# Tuning a nanobody against archease

The target is the protein archease from Thermodesulfobacteriota: MKRYEFIKHTADIGIKVYGKDKKSLFLNAAYAFFALITDLKTVTPKKEIKLEVKGQDLEDLFFNWLDELLFLFDTKGFVGCEITIEKLEQKKILAKIKGENFNPQKHPLNACIKAVTYHNFKVNHIDDRFQAQVIFDI

The starting binder is a nanobody (VHH): DVQLQESGGGLVQAGGSLRLSCAASGSLSDFYAVGWWRQAPGKEREFVARILDDGDEQLADSVKGRFTISIDSAENTLALQMNRLKPEDTAVYYCFAVDVEEYWGQGTQVTVSS

Predicted starting complex, target first:
């Protein structure tokens, strides 16, 4: 099953994300995000980070989820390669991410992401499945 | 709920070989990753090897060149071939599988005597 695909238009870079349920959608979004930044095949699950992210509704929570992953990369250089969703509620996600710190000698840098944006931001529930679209500022 | 069952552990002399096997109640191809972790006495669990859903394999640096990981699709089993074993490989070896949630086997003891 396809988890995500990249969106590449003119100056914009983004992701389309698919999930059979809400947890799968958030899980696959995290993989897509880190796969934009580097080659996930080069990342090993050496260290673990636990996250709690809050939002006002599903769309806000999904945006804040990606924003927190960007924050982890920007501040700590963390790249994830193994994600589990421990709890997903209406306004909160609790997750565990295994990965390692970014190392330019090991990990290629495929994109520099400045921000998660609301441009063409979508979270849809269609035919009992979820999909989302996010465009990043680079 | 996914059930994972390891087999093949035991006592082996240094330089010897051992093959671990893991049977799963669900299709191994349904997970993002399947693999092996180990825990030596008094230490935290450490990554050994995994296979990703695209078929790519990763091994820890400490076991590269000595260990091989594989899936037998016909039998739906995950295997870890361990060659040139060292006393520091002594540990409980855990089969794991992960997608949204992670699943662990009960573990199998591998003891490498000098």

Residues are numbered sequentially along each chain, not by an antibody scheme. All structures and outcomes here are computational predictions, and no binding was measured.

The site centres on the target's strand residues Cys81 to Ile85, which include the acidic Glu82. Around them lie the basic Arg3, Lys23, Lys41, Lys96 and Lys98, the ring of Tyr31 on a helix, and a loop running from Val43 to Pro45. The nanobody meets this surface with its three variable loops (CDRs) and with framework residues Trp37 and Phe47, both resting on target Pro45.

Each trial makes substitutions in the working design, meaning the best binder so far, and is judged against it.

## Trial 1: tyrosine 32 to phenylalanine

Binder Tyr32, in CDR1, lies against target Arg3 and Tyr31. Removing its hydroxyl is predicted to be tolerated, with no clear gain, so the working design stays. Phe32 keeps the same partners, which suggests that the ring does the packing.

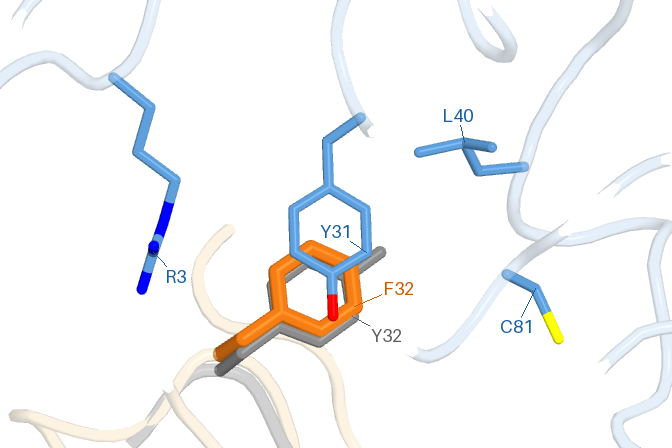
Tyrosine 32 (old side chain, gray) to phenylalanine (new, orange), with target Arg3, Tyr31, Leu40 and Cys81 in blue. Here and below, any dashes link polar atoms that lie close in one sampled model; only those that persist from model to model count as bonds in the text.

## Trial 2: phenylalanine 96 to histidine, valine 98 to phenylalanine, aspartate 99 to serine

In the binder's CDR3, Phe96 grazes target Glu82, Val98 rests on it, and Asp99 forms a salt bridge with target Arg3. Computed binding goes down sharply.

Phe98 reaches target Ile83, but Ser99 has no lasting partner. Among other shifts, binder Tyr32 leaves target Arg3 and Tyr31. Added bulk and the lost charge pair are both plausible causes, and this trial cannot separate them.

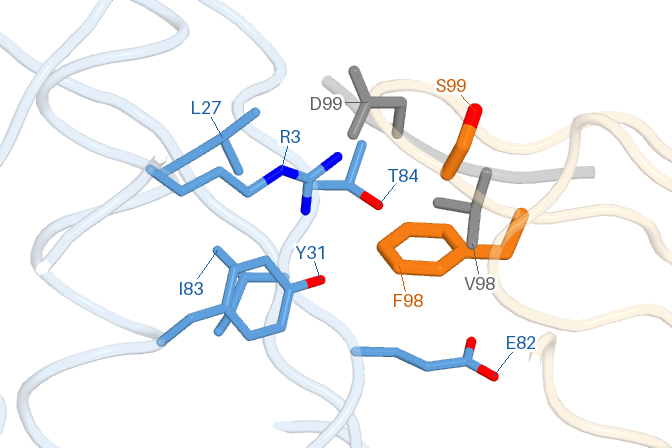
Valine 98 to phenylalanine and aspartate 99 to serine, with target Arg3, Tyr31, Glu82 and Ile83.

## Trial 3: valine 98 to methionine

Here binder Val98, which sits against target Glu82, alone becomes longer and more flexible. The variant ranks lower. Met98 touches target Thr84 as well as Glu82, so lost packing is not the explanation. The position may simply suit a shorter side chain.

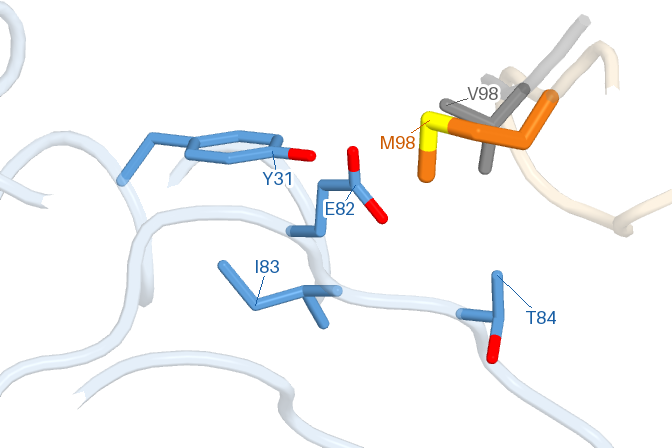
Valine 98 to methionine, with target Tyr31, Glu82, Ile83 and Thr84.

## Trial 4: glutamate 101 to threonine

Binder Glu101, in CDR3, only brushes target Lys23, Thr84 and Ile85. Predicted binding is essentially unchanged, and the substitution is not kept. Thr101 skims target Thr84, while binder Asp56 slips off target Lys41. Position 101 appears peripheral.

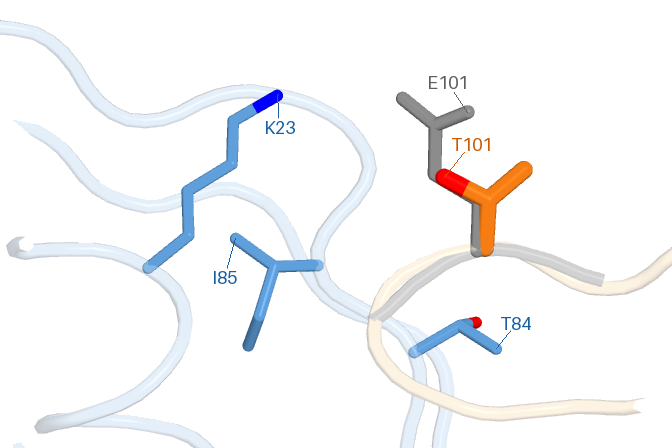
Glutamate 101 to threonine, with target Lys23, Thr84 and Ile85.

## Trial 5: arginine 50 to histidine

Binder Arg50, in CDR2, lies against target Cys81, hydrogen-bonds to its backbone and forms a salt bridge with target Glu82. The predicted effect is negative. His50 trades those contacts for packing against target Pro45. Being shorter and mostly neutral, histidine probably cannot reproduce arginine's long polar reach.

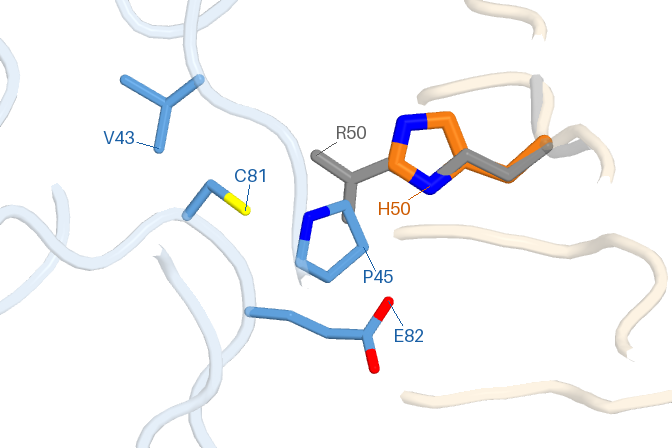
Arginine 50 to histidine, with target Val43, Pro45, Cys81 and Glu82.

## Trial 6: aspartate 56 to glutamate

Binder Asp56, in CDR2, leans on target Lys41. Lengthening it by one carbon is predicted to be tolerated but brings no advantage, so aspartate stays. Glu56 offers the same charge and makes the same contact, which likely explains the tie.

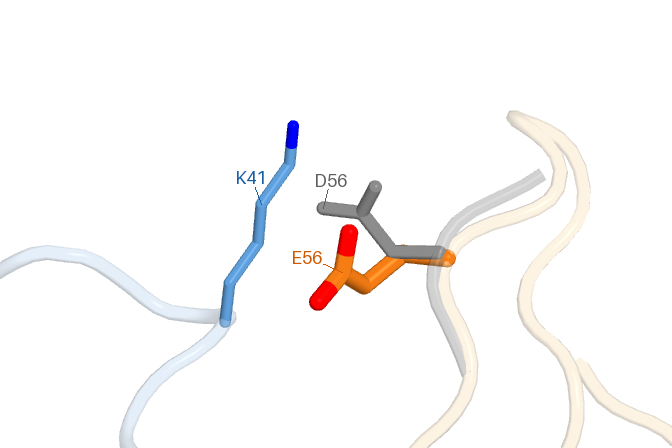
Aspartate 56 to glutamate, with target Lys41.

## Trial 7: phenylalanine 31 to aspartate, tyrosine 32 to histidine, aspartate 56 to glutamate

In the binder, CDR1's Phe31 just reaches target Arg3, Tyr32 meets target Arg3 and Tyr31, and Asp56 touches target Lys41. Predicted binding is greatly reduced.

His32 hydrogen-bonds to target Tyr31 and the Cys81 backbone, and Glu56 gains a salt bridge to target Lys41. However, neither Asp31 nor His32 holds target Arg3. Since Glu56 alone is tolerated, suspicion falls on the CDR1 pair. New polar contacts do not guarantee a better design.

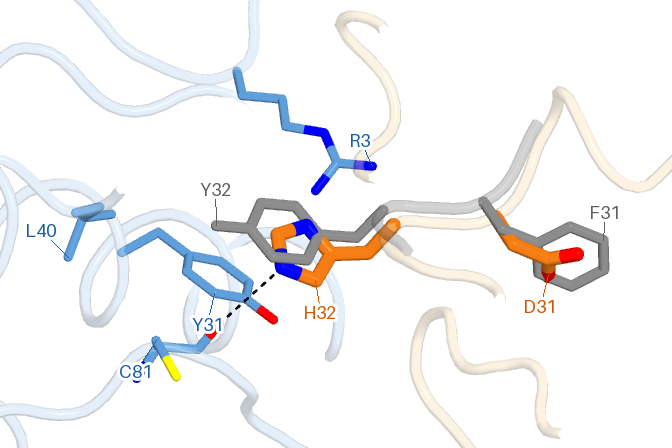
Tyrosine 32 to histidine and phenylalanine 31 to aspartate, with target Arg3, Tyr31, Leu40 and Cys81.

## Trial 8: arginine 50 to isoleucine

A branched hydrocarbon replaces the binder arginine that engages target Cys81 and Glu82. This is predicted to be severely damaging. The nanobody can no longer be placed reliably, so there are no new contacts to read. A likely cause is that isoleucine's side chain offers neither charge nor hydrogen bonds.

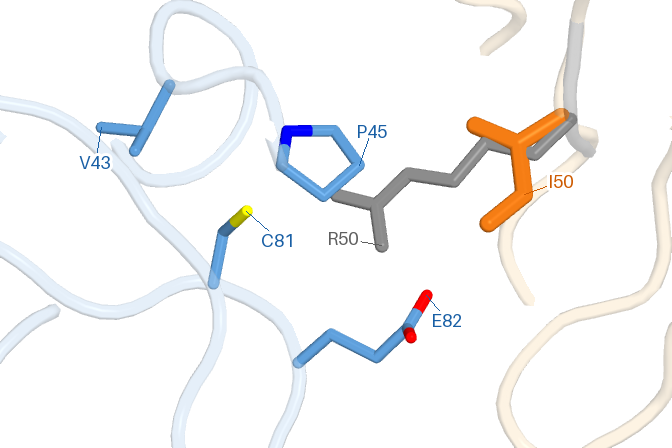
Arginine 50 to isoleucine, laid onto the earlier design's pose, with target Val43, Pro45, Cys81 and Glu82.

## Trial 9: tyrosine 32 to lysine, aspartate 53 to phenylalanine, aspartate 54 to asparagine

Binder Tyr32 contacts target Arg3 and Tyr31. In CDR2, Asp53 forms a salt bridge with the same arginine, while Asp54 has no regular partner. The variant ranks far lower.

Its position on the target is uncertain. The substitutions remove two negative charges and put a positive one where a ring met target Arg3, so poor charge matching is a reasonable guess, though no single change can be blamed.

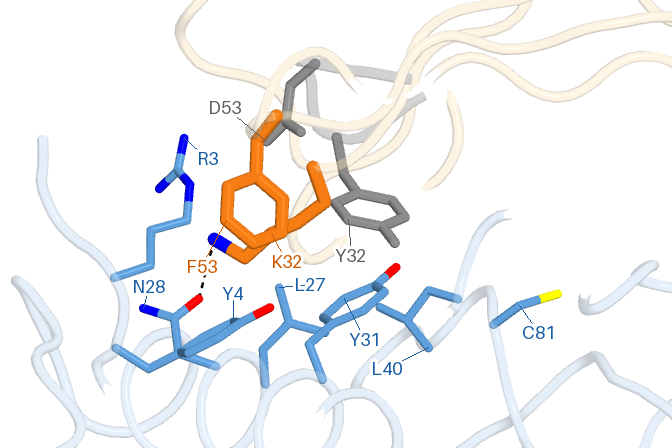
Tyrosine 32 to lysine and aspartate 53 to phenylalanine, with target Arg3, Tyr4, Tyr31 and Leu40.

## Trial 10: arginine 50 to tyrosine

Binder Arg50, the partner of target Cys81 and Glu82, becomes a large ring with a hydroxyl. Computed binding goes down steeply, and no trustworthy complex emerges. Taken with histidine and isoleucine, this suggests that size or a lone hydrogen-bonding group cannot stand in for a flexible chain with a charged tip.

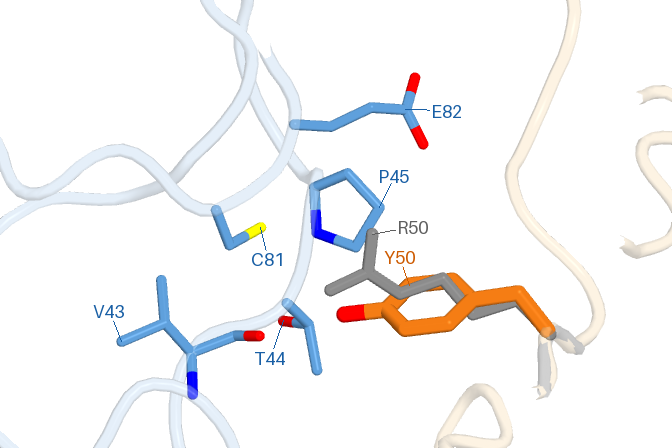
Arginine 50 to tyrosine, laid onto the earlier design's pose, with target Val43, Pro45, Cys81 and Glu82.

## Trial 11: tyrosine 32 to alanine

The binder ring lying against target Arg3 and Tyr31 is cut back to a methyl group. The predicted effect is strongly negative. Ala32 makes no lasting contact, and binder Asp99 also loses its salt bridge to target Arg3. The ring may both fill space and hold that arginine where its acidic partner can reach it.

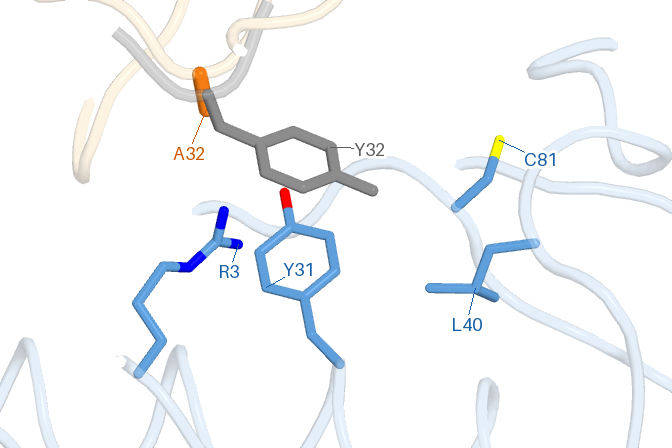
Tyrosine 32 to alanine, with target Arg3, Tyr31, Leu40 and Cys81.

## Trial 12: valine 98 to isoleucine

Binder Val98, against target Glu82, gains one carbon and keeps its branching. Predicted binding is reduced. Ile98 keeps that contact, and both it and binder Glu102 now touch target Thr84. These contacts do not explain the drop, but the parallel with methionine points to a size limit.

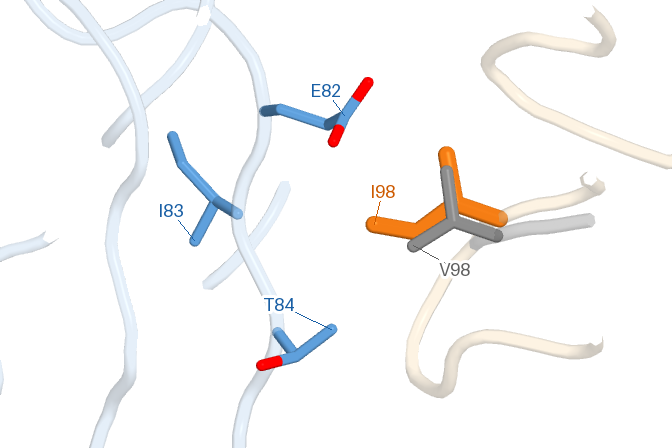
Valine 98 to isoleucine, with target Glu82, Ile83 and Thr84.

## Trial 13: tyrosine 32 to phenylalanine, valine 98 to threonine, glutamate 101 to histidine

In the binder, Tyr32 rests on target Arg3 and Tyr31, Val98 meets target Glu82, and Glu101 skims target Lys23, Thr84 and Ile85. The combination is predicted to be advantageous, and all three substitutions enter the working design.

Phe32 adds target Leu40 to its partners, Thr98 stays on target Glu82, and His101 remains marginal. Binder Arg50 gives up its salt bridge and gains a hydrogen bond to the target's Leu40 backbone. Binder Leu52 and Glu102 settle against target Lys41 and Thr84, respectively.

Threonine is about valine's size, and its polarity may suit an acidic neighbour. It is not tested alone, however, so the credit belongs to the combination.

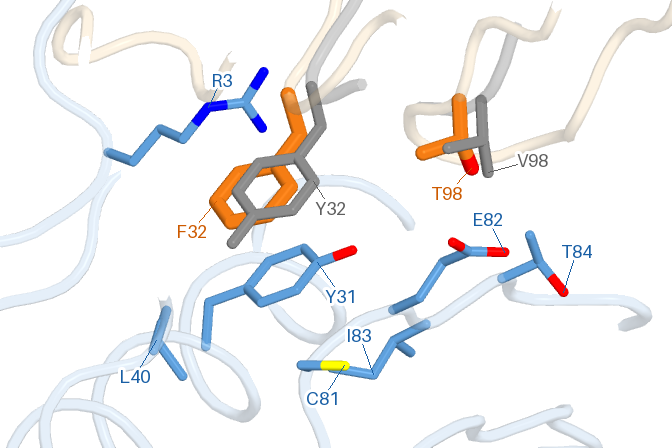
Tyrosine 32 to phenylalanine and valine 98 to threonine, with target Arg3, Tyr31, Leu40 and Glu82.

## Trial 14: aspartate 99 to phenylalanine

Binder Asp99 still pairs with target Arg3 in the new working design. Putting a hydrophobic ring there is predicted to be highly damaging. No dependable arrangement of the two proteins results. Losing the salt bridge probably matters, as it may with serine in trial 2, and the extra bulk could add to the cost.

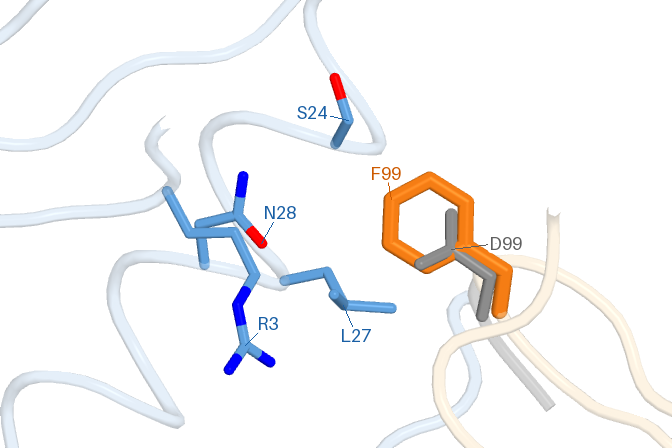
Aspartate 99 to phenylalanine, with target Arg3, Ser24, Leu27 and Asn28.

## Trial 15: threonine 98 to histidine, aspartate 99 to tyrosine, valine 100 to phenylalanine

Binder Thr98 touches target Glu82, and Asp99 pairs with target Arg3. Their CDR3 neighbour Val100 lies against target Lys23 and makes a backbone-to-backbone hydrogen bond with target Ile85. The variant ranks much lower.

Its contacts cannot be assigned with confidence. Three consecutive rings may crowd the target's strand, and the acid at position 99 is gone again.

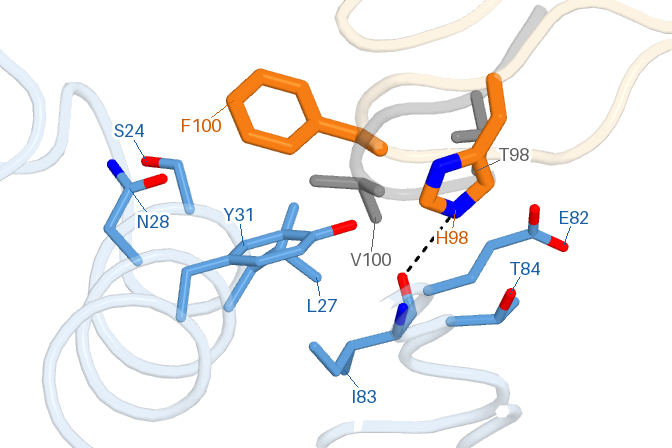
Valine 100 to phenylalanine and threonine 98 to histidine, with target Leu27, Tyr31, Glu82 and Thr84.

## Trial 16: glutamine 58 to serine

Binder Gln58, in CDR2, rests on target Lys41 and hydrogen-bonds to the target backbone at Lys41 and Val43. Computed binding goes up, and Ser58 joins the working design.

Serine keeps the bond to the Lys41 backbone. Binder Arg50 now bonds to the backbone of target Val43 instead of Cys81 and regains its salt bridge with target Glu82. Binder Glu102 also no longer sits close to Glu82's like charge. The shorter side chain plausibly helps by leaving room for the arginine.

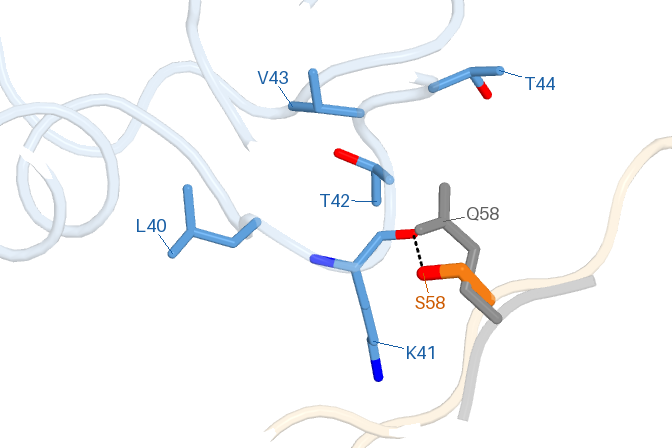
Glutamine 58 to serine, with target Leu40, Lys41, Thr42, Val43 and Thr44.

## Trial 17: phenylalanine 31 to aspartate, aspartate 56 to tyrosine, serine 58 to tryptophan

Binder Phe31 lightly touches target Arg3, while binder Asp56 leans on target Lys41 and Ser58 bonds to that lysine's backbone. The predicted effect is negative and large.

The modelled complex is too uncertain to interpret. Two big rings may be too much beside target Lys41, but Asp31 also features in the steep drop of trial 7, so the cause remains open.

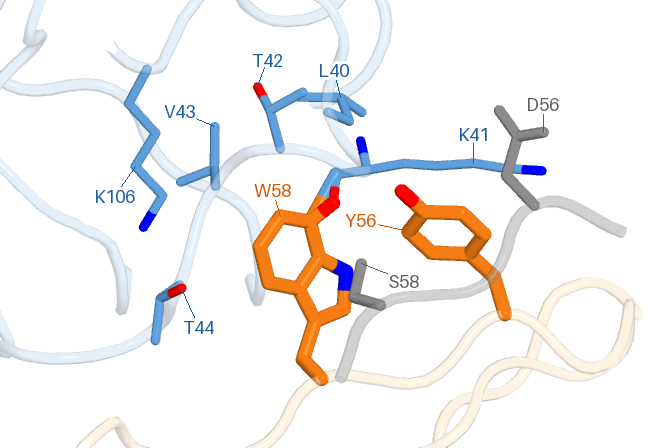
Serine 58 to tryptophan and aspartate 56 to tyrosine, with target Leu40, Lys41, Val43 and Lys106.

## Trial 18: arginine 50 to proline, aspartate 53 to isoleucine, aspartate 99 to glycine

Binder Arg50 bonds to the target backbone at Leu40 and Val43, touches Cys81 and pairs with Glu82. Binder Asp53 and Asp99 both pair with target Arg3. Predicted binding is drastically reduced, and the working design stays.

No reliable placement is found. Stripping away these charge pairs is the likely reason, although proline and glycine could also disturb the binder's backbone.

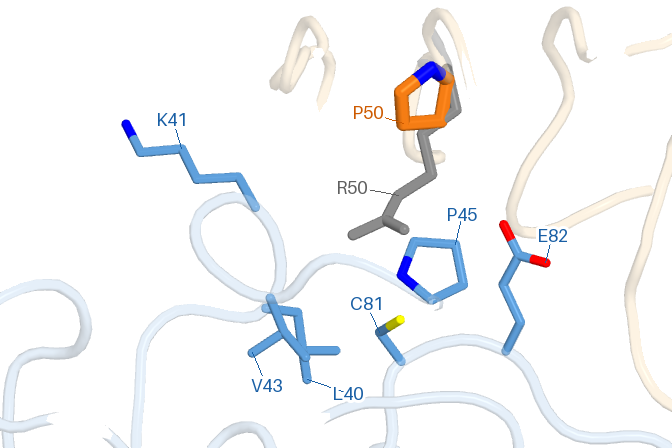
Arginine 50 to proline, laid onto the earlier design's pose, with target Leu40, Val43, Cys81 and Glu82.

## The final design

The best design comes from trial 16 and ranks far higher than the start, with a confidently predicted interface. It carries tyrosine 32 to phenylalanine, glutamine 58 to serine, valine 98 to threonine and glutamate 101 to histidine.

Its sequence is: DVQLQESGGGLVQAGGSLRLSCAASGSLSDFFAVGWWRQAPGKEREFVARILDDGDESLADSVKGRFTISIDSAENTLALQMNRLKPEDTAVYYCFATDVHEYWGQGTQVTVSS

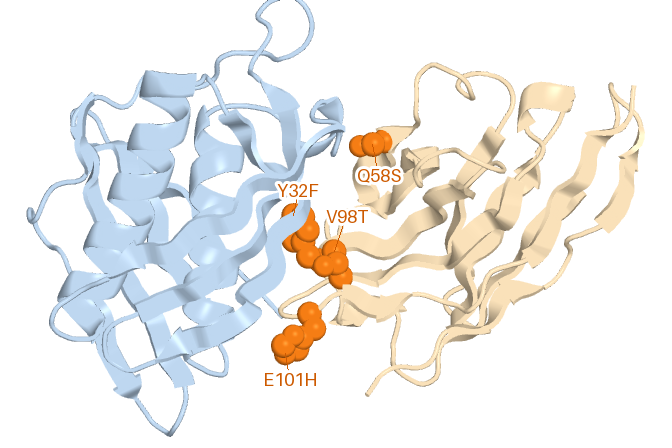
The whole final complex, with the target pale blue, the binder pale orange and the side chains that differ from the start as orange spheres.

## What this target wants from a binder

Around target Arg3 and Tyr31, the predictions favor phenylalanine or tyrosine at binder position 32, with aspartates at 53 and 99 to pair with the arginine. The evidence is firmer for 99, since 53 changes only alongside other positions. At binder position 50 they favor arginine, which spans from the target backbone at Leu40 and Val43 to Glu82.

Compact side chains are favored at binder positions 58 (serine) and 98 (threonine or valine), while 56 accepts either acid and 101 is fairly permissive. The modelled interface also rests on contacts not tested individually: binder Trp37 and Phe47 on target Pro45, binder Val100's backbone bond to target Ile85, and binder Glu102's salt bridges to target Lys96 and Lys98.

The predictions argue against replacing binder Arg50, removing the ring at 32, enlarging 98, giving up the acids that face target Arg3, or adding several bulky rings side by side.